The target was the unconventional myosin-Id-like protein of Percomorphaceae, represented by a sequence that may be a single domain of it: MWRKQVRDCPQTSATFIRVSKELKNRDEYNQVLFSGFCRKVNRFNKSTDRGLLITDKCVYKLEPKKQFKVLKRLPLDDLTGLSVTSGADQMVALHTTSQDDVLLCLQRGELCSNQDRVGELVGALVDHFTRLRNVPFPVKVCPLAVQLHMRGKPKSVSVESKPGQNNADFKKSRDGFILLVPAN

The starting design was a minibinder of 69 residues: MRRRRLLVQITFGDKVVRAEPKYPDGDDDAIVFRIYDKDGTLLSTITVDTKDIREIFRALLEEIRRLRR

This is the structural model for those sequences.
Amino acid sequence: MWRKQVRDCPQTSATFIRVSKELKNRDEYNQVLFSGFCRKVNRFNKSTDRGLLITDKCVYKLEPKKQFKVLKRLPLDDLTGLSVTSGADQMVALHTTSQDDVLLCLQRGELCSNQDRVGELVGALVDHFTRLRNVPFPVKVCPLAVQLHMRGKPKSVSVESKPGQNNADFKKSRDGFILLVPAN
Amino acid sequence: MRRRRLLVQITFGDKVVRAEPKYPDGDDDAIVFRIYDKDGTLLSTITVDTKDIREIFRALLEEIRRLRR
């Protein structure tokens, strides 16, 4: 399935492998659907690098600078759909039942090479939920801005290419964020 | 006909994206995406081997980017 890319990104770290193994024992997952690095915006409106591990049981955000310590765990069954843009920015919003959606920019930080992995992530989730739920999984391709909820509040996230930008960074805006991406 | 379907609801602005088997009566794994404008005019057709999940959505997103131009 997605063996090569799952093994290539975070698998270069012995610490990631150990944490993944501990999570397999704890949560009894059978399959890794996706693993990689991402940028996310924290509660202080700063962009940070995170490890991302998605299994057939949970979505995990991991802290690479603290030995891939689990920062957040979300049951995969809480996902209701996803939104992406029609551009090459690699922004993904994972929508949840709790209106606390997961906003990510894949593989555009300091810890990995830039590699467009949006199609891989979308395909892995659609394939998984086709088998699990037997109902259509919603995928929204947004031409302008992604709409989501963060801590119950609606947010709008748009994208801008910025000359001289090295990494993807979220900048606070009135109604959400602007994702600044390198101008390639 | 019995297996390996992708159950997905794709929206793209005011456009409609439909996924269908390339050969409705065959056992071929290929899926065809057809992208229509809001008036029903066919804008693009993409054929993708359903065994390669990465290829399916990579190809669709690449074509969506092309149509955005």
């Amino acid at each position: 399935m997605w063996r090569k890319q799952v093994r290539d990104c975070p698998q270069t770290s012995a610490t990631f492998i150990r944490v993944s193994k501990e999570l397999k024992n704890r949560d009894e997952y059978n399959q890794v659907l996706f693993s990689g690095f991402c940028r996310k915006v924290n509660r202080f409106n700063k962009s940070t690098d995170r490890g991302l591990l998605i299994t057939d049981k949970c979505v995990y955000k991991l802290e690479p600078k603290k030995q891939f310590k689990v920062l957040k765990r979300l049951p995969l069954d809480d996902l209701t759909g996803l939104s992406v843009t029609s551009g090459a920015d690699q922004m993904v919003a994972l929508h949840t039942t709790s209106q606390d959606d997961v906003l990510l920019c894949l593989q555009r930080g300091e810890l990995c090479s830039n590699q467009d992995r949006v199609g891989e992530l979308v395909g892995a989730l659609v394939d998984h939920f086709t088998r699990l739920r037997n109902v259509p999984f919603p995928v929204k391709v947004c031409p302008l801005a992604v709409q989501l909820h963060m801590r119950g509040k609606p947010k709008s996230v748009s994208v801008e290419s910025k000359p001289g930008q090295n990494n993807a960074d979220f900048k606070k805006s009135r109604d959400g964020f602007i994702l600044l991406v390198p101008a390639n | 006909m019995r297996r390996r379907r992708l159950l997905v609801q794709i929206t793209f602005g005011d456009k409609v994206v439909r996924a269908e088997p390339k050969y409705p009566d065959g056992d071929d794994d290929a899926i065809v995406f057809r992208i229509y404008d809001k008036d029903g005019t066919l804008l693009s057709t993409i054929t993708v081997d359903t065994k390669d999940i990465r290829e399916i959505f990579r190809a669709l997103l690449e074509e969506i980017r092309r149509l955005r131009r």

All structures and binding outcomes described here were predicted by computation, and none was measured in the laboratory.

The first variant, Asp52Ser + Arg65Tyr, was predicted to bind far worse than the starting design. In the binder's helix, Arg65 had formed a salt bridge with target Asp116, hydrogen-bonded to the backbone of Gly87 and rested against Gly87 and Ala88, whereas binder Asp52, in a loop, had only grazed target Trp2. The variant could not be placed reliably on the target. Tyrosine cannot supply the positive charge that suits Asp116, making it the likelier cause, although the changes were not tested separately. The starting design remained the template, the best design so far and the basis of the next variant.

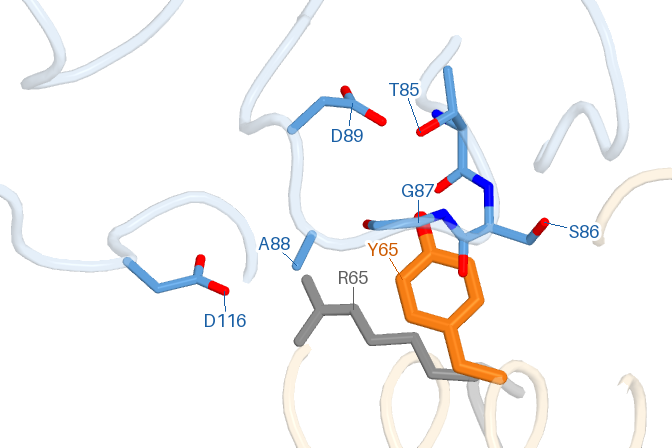
Arg65Tyr is shown near target Ser86, Gly87, Ala88 and Asp116, with the variant laid onto the earlier pose, the old side chain gray, the new one orange and target residues blue. In every panel, a dashed line is a polar contact in that particular model; the text follows the consensus of the predictions, so the two can differ.

Leu7Asn + Arg58Thr + Ile64Leu gave a predicted gain. Position 7 lay in the binder's first strand, which paired with a target strand through backbone hydrogen bonds. Asparagine kept the backbone bonds that leucine had made to target Thr130 and Phe137, and added hydrogen bonds to the backbone of Arg133 and Val135. Its amide could thus engage polar groups in this target loop, as a hydrocarbon side chain could not. In the binder's helix, position 58 stayed peripheral and Leu64 kept the contact with target Val141, while Leu61 also reached Val141 and Arg65 gained contact with target Ser86. The new hydrogen bonds plausibly helped, but no single change could be credited. All three entered the template.

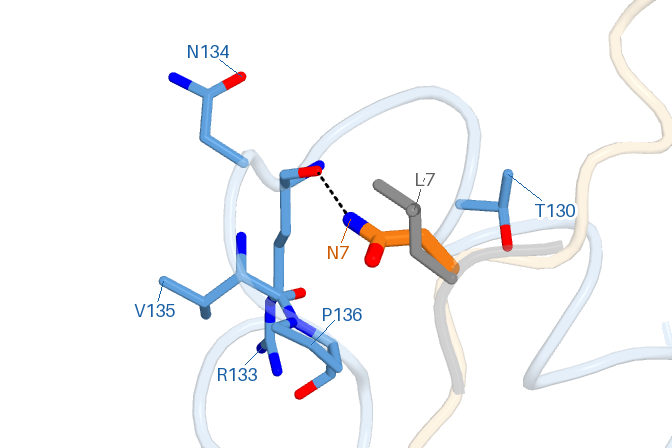
Leu7Asn is shown with target Thr130 and Arg133 to Pro136.

Gln9Ala left predicted binding about the same. This binder strand residue hydrogen-bonded to target Phe137 and Val139 through its backbone, and alanine did so too, suggesting that the glutamine side chain contributed little. The template kept Gln9.

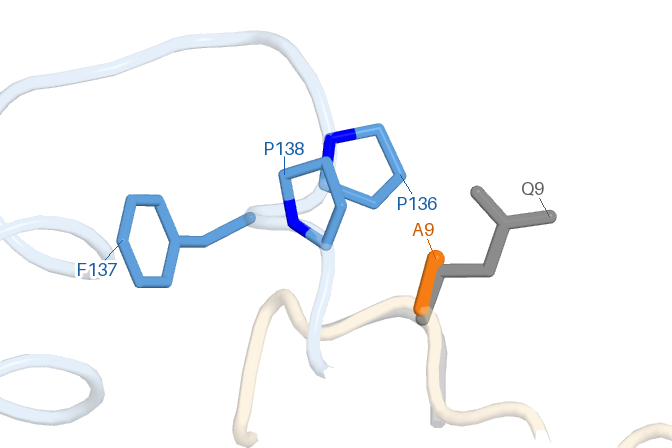
Gln9Ala is shown beside target Pro136, Phe137 and Pro138.

With Phe12Trp, the design was predicted to bind better. Near the end of the binder's first strand, phenylalanine had contacted target Ser86, Val141 and Pro143, whereas tryptophan settled against Val141 alone. The larger indole ring may have covered that hydrophobic side chain more effectively, but the contacts themselves did not explain the improvement. Because it was made alone, the change could be credited with the result, and it was carried forward.

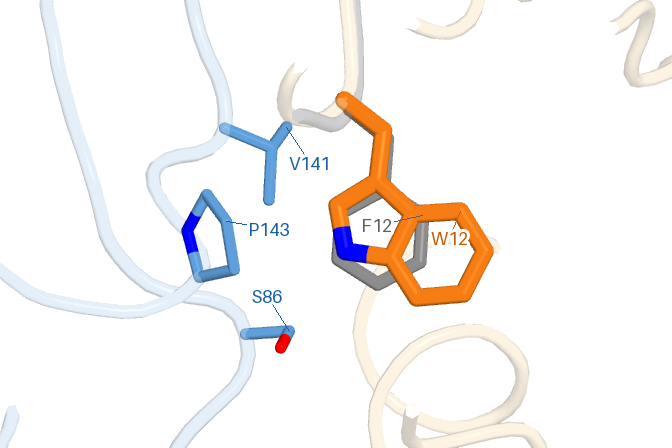
Phe12Trp is shown with target Ser86, Val141 and Pro143.

Arg5Phe + Gln9Asn produced neither a clear predicted gain nor a loss. Binder loop position 5 only brushed target Thr130 with either side chain, and Asn9 preserved the backbone pairing with target Phe137 and Val139. An aromatic ring at the margin of the interface apparently found little to bury itself against. Neither change was kept.

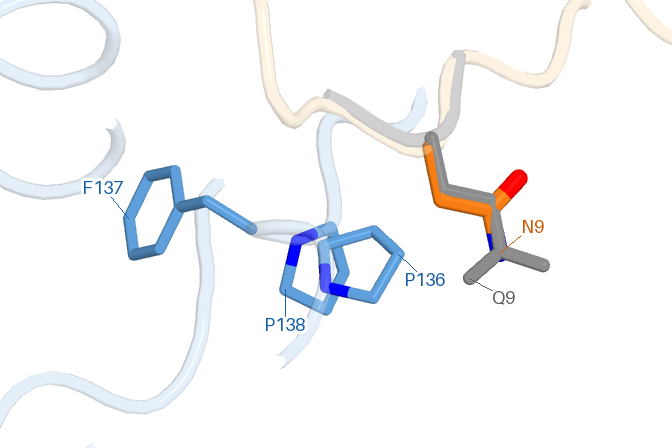
Gln9Asn is shown alongside target Pro136, Phe137 and Pro138.

Ile53Val + Leu61Ala brought a large predicted loss, and no dependable bound arrangement emerged. Both changes shortened side chains on the binder's helix, where Ile53 had lain against target Gly123 and Asp127, and Leu61 against target Val118 and Val141. Alanine was probably too small to bridge those valines, one in a helix and the other in a strand, though a contribution from Val53 could not be excluded. The template was unchanged.

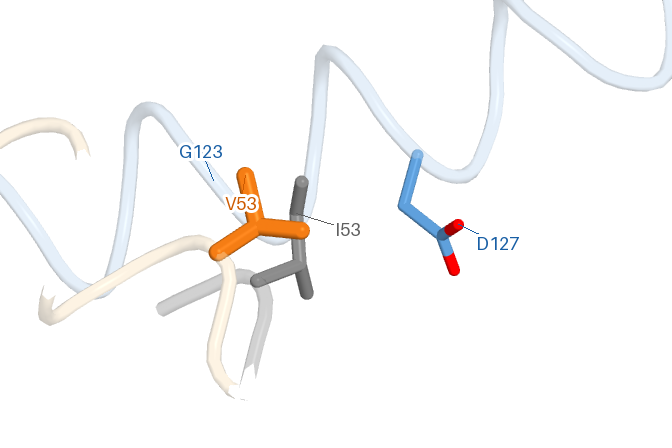
Ile53Val is shown with target Gly123 and Asp127, with the variant superimposed on the earlier pose.

The variant Asn7Phe + Arg54Gln + Leu64Phe was predicted to bind far worse, and its position on the target was uncertain. In the template, Asn7 had hydrogen-bonded to the backbone of target Arg133 and Val135. Binder Arg54 had formed a salt bridge with target Glu120 and a hydrogen bond to the backbone of Leu33, and binder Leu64 had met target Val141. The changes removed an amide at position 7, removed a charge at 54 and added bulk at 64. Any of these could have mattered, and all were discarded.

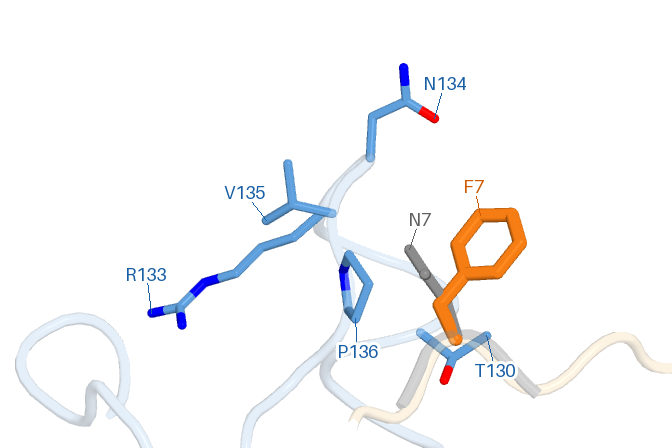
Asn7Phe is shown near target Thr130 and Arg133 to Pro136.

Leu6Ser + Leu61Thr led to a large predicted loss, with no trustworthy model of the complex. Binder Leu6, in a loop, had made only glancing contact with target Thr130, while Leu61 had sat against target Val118 and Val141. Threonine is shorter and more polar than leucine, and would be expected to fill that hydrophobic site poorly. Together with the earlier alanine variant, this pointed to a need for a substantial nonpolar side chain at position 61, although neither variant isolated it. The template stood.

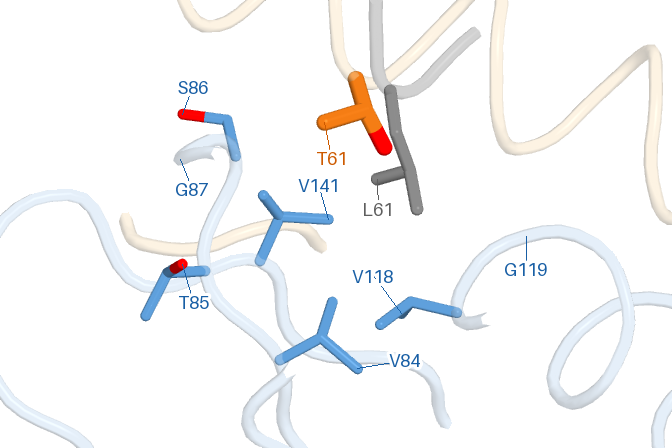
Leu61Thr is shown among target residues including Val84, Val118 and Val141, with the variant laid onto the earlier pose.

Val8Leu + Thr58Arg was predicted to bind worse. From the binder's first strand, Val8 had nestled against target Val126 and Val139, but leucine only skimmed Val126 and Thr130. The neighboring binder Asn7 also lost its contacts with target Thr130 and its hydrogen bond to Arg133. Since position 58 remained marginal with either residue, a reasonable inference was that the longer side chain at position 8 fitted poorly and disturbed the strand. Neither change was adopted.

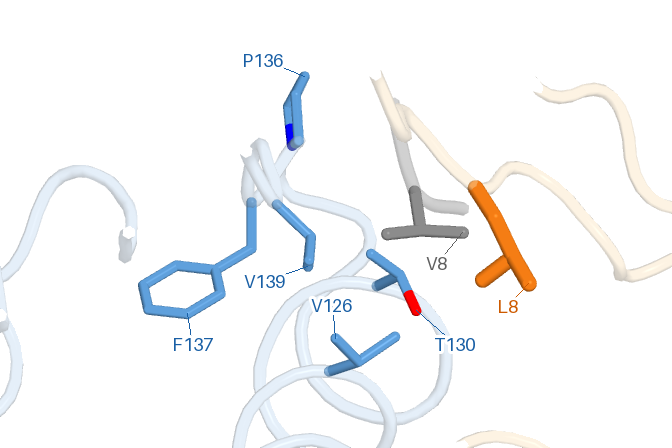
Val8Leu is shown with target Val126, Thr130, Pro136, Phe137 and Val139.

A predicted loss was also the outcome of Val8Met + Gln9Asn + Leu64Ile. Binder Met8 gave up the packing against target Val126 and Val139 for a faint contact with Pro136. Binder Asn9 lay against target Pro136 and Pro138 but lost the backbone bond to Phe137, and Asn7 again let go of target Thr130 and Arg133. Added packing along the binder's helix, including Ile64 against target Ser86, did not compensate. Because Asn9 had been tolerated before, methionine was the leading suspect, consistent with a site that suited compact, beta-branched valine. The template was retained.

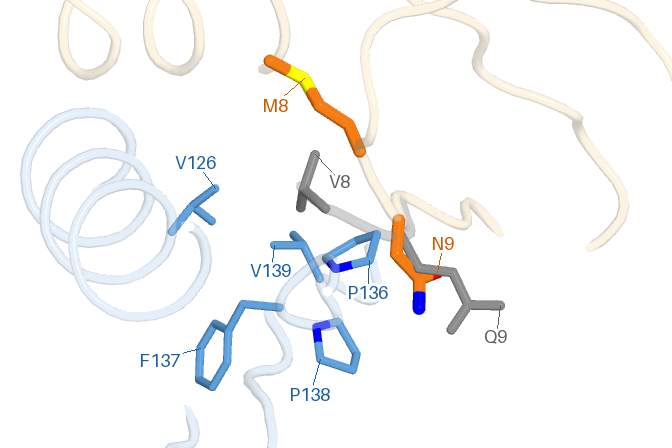
Val8Met and Gln9Asn are shown with target Val126 and Pro136 to Val139.

With Asn7Tyr + Val8Leu + Arg65Asn, the design was predicted to bind far worse. Binder Tyr7 made no persistent contact, Leu8 scarcely reached target Val126, and Gln9 lost its backbone bond to target Phe137. In the helix, the short, neutral Asn65 still touched target Ser86 but lacked the salt bridge to Asp116 and the packing against Gly87 and Ala88. Weakening strand and helix contacts together probably accounted for the size of the loss, and the variant was set aside.

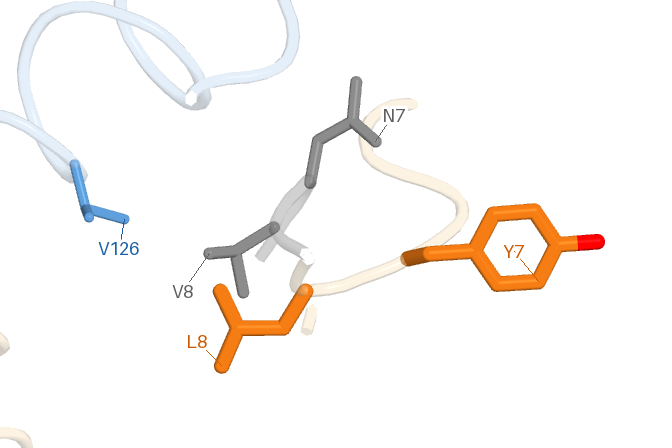
Asn7Tyr and Val8Leu are shown near target Val126, with the old binder laid onto the new pose.

Leu6Phe + Phe57Met + Leu64Thr resulted in a large predicted loss. Binder Phe57 had spanned Gly119, Val122, Gly123 and Val126 on the target helix, where the glycines left room for a broad, flat ring. Methionine kept the other contacts but no longer reached Val126. Binder Thr64 still met target Val141, though with a more polar side chain, and Phe6 found no lasting partner. Hydrogen bonds were also lost at both ends of the paired strand, from binder Asn7 to target Arg133 and Val135, and from binder Gly13 to target Val141. Poorer helix packing may have unsettled the strand, but the causes could not be separated. None of the changes was kept.

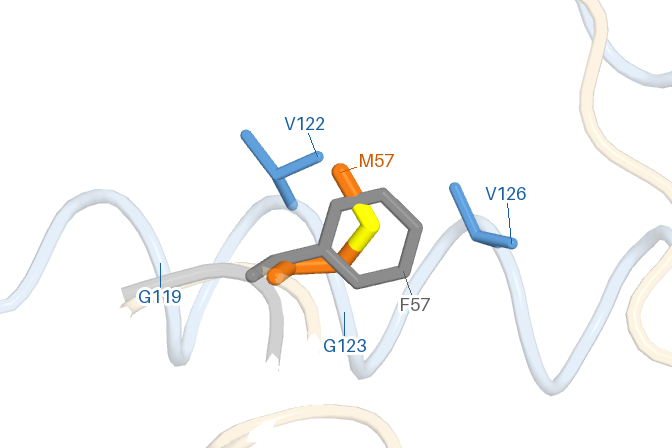
Phe57Met is shown against target Gly119, Val122, Gly123 and Val126.

Ser44His + Ile53Pro was predicted to bind better. Position 44, in the binder's fourth strand, had no consistent target contact before or after. Pro53 lay against target Gly123 and Asp127 as isoleucine had, and binder Asn7 lost its hydrogen bond to target Arg133, so the contacts offered no explanation. Proline is often favorable at the start of a helix and may have steadied this one, although an indirect effect of His44 remained possible. Both changes joined the template.

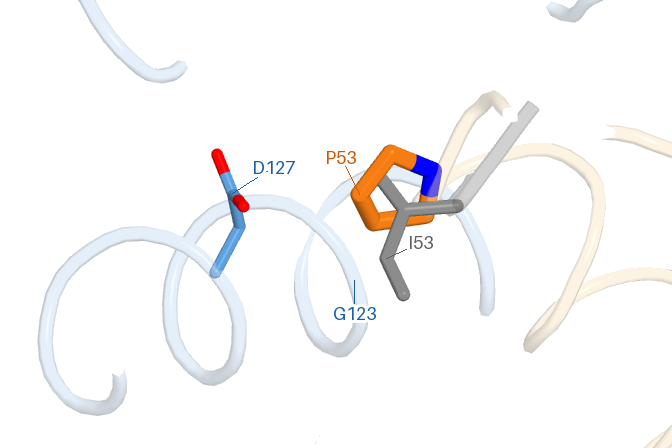
Ile53Pro is shown beside target Gly123 and Asp127.

Arg68Glu made no appreciable difference to predicted binding. At the end of the binder's helix, arginine had lightly touched target Ser86 and Gly87. Glutamate hydrogen-bonded to Ser86 and contacted target Pro143, which binder Trp12 now also reached. Such contacts at the rim, where water competes for polar groups, may have been worth little. The template kept Arg68.

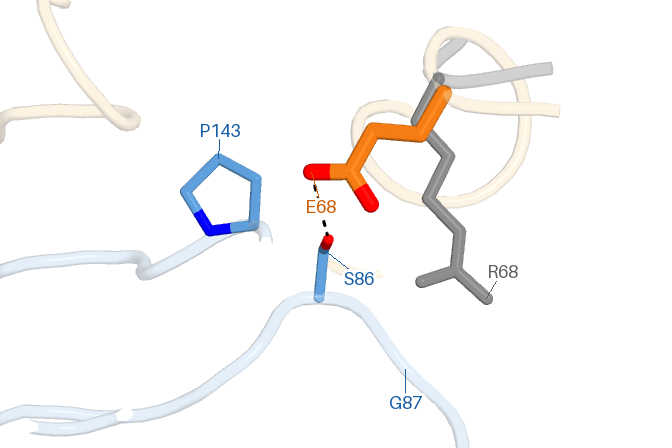
Arg68Glu is shown with target Ser86, Gly87 and Pro143.

Gln9Ala + Leu60Phe + Arg68Glu was predicted to bind about as well as the template. Binder Ala9 again preserved the strand pairing, and Glu68 again hydrogen-bonded to target Ser86. In the binder's helix, Leu60 had made no stable target contact, and phenylalanine only just reached target Val141, apparently too lightly to matter. These changes were not carried forward.

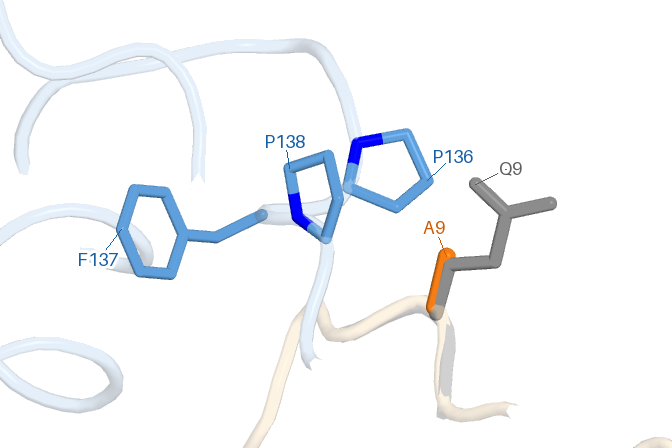
Gln9Ala is shown next to target Pro136, Phe137 and Pro138.

The best design overall carried Leu7Asn + Phe12Trp + Ser44His + Ile53Pro + Arg58Thr + Ile64Leu. It was predicted to bind far better than the starting design, and its interface was modelled with confidence. Its sequence was: MRRRRLNVQITWGDKVVRAEPKYPDGDDDAIVFRIYDKDGTLLHTITVDTKDPREIFTALLEELRRLRR

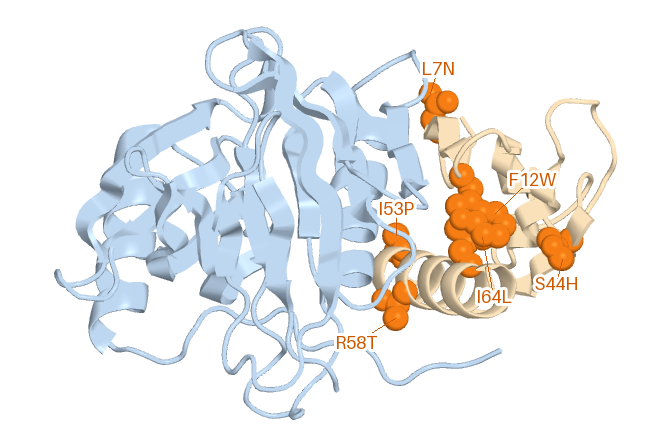
The whole final complex is shown with the target pale blue, the binder pale orange and the side chains that differ from the start as orange spheres.

Taken together, the predictions favored a binder that paired a strand with target Phe137 to Val141 and laid a helix against the adjoining hydrophobic surface. The pairing ran through the backbone of binder positions 7, 9, 11 and 13, and position 9 tolerated alanine or asparagine in place of glutamine. The favored strand side chains were asparagine at 7, to hydrogen-bond to the target's loop backbone, compact valine at 8, against target Val126 and Val139, and tryptophan at 12, against target Val141. Along the binder's helix, the predictions favored proline at 53, an aromatic ring at 57 over target Gly119 and Gly123, and leucines at 61 and 64 against the target's valines. Charged residues flanked this core, with binder Arg54 beside target Glu120, Glu62 paired with target Arg3, and Arg65 paired with target Asp116.

The changes to avoid, on these predictions, were aromatic residues at binder position 7, longer side chains at 8, loss of the ring at 57, small or polar residues at 61, and removal of the arginine at 54 or 65. Phenylalanine and threonine at 64 also appeared only in variants with large predicted losses, whereas the substitutions tried at 5, 60 and 68 offered no evident benefit. Only the predicted gain from Trp12 was isolated by a single change, so the other preferences remained inferences from combined changes and modelled contacts.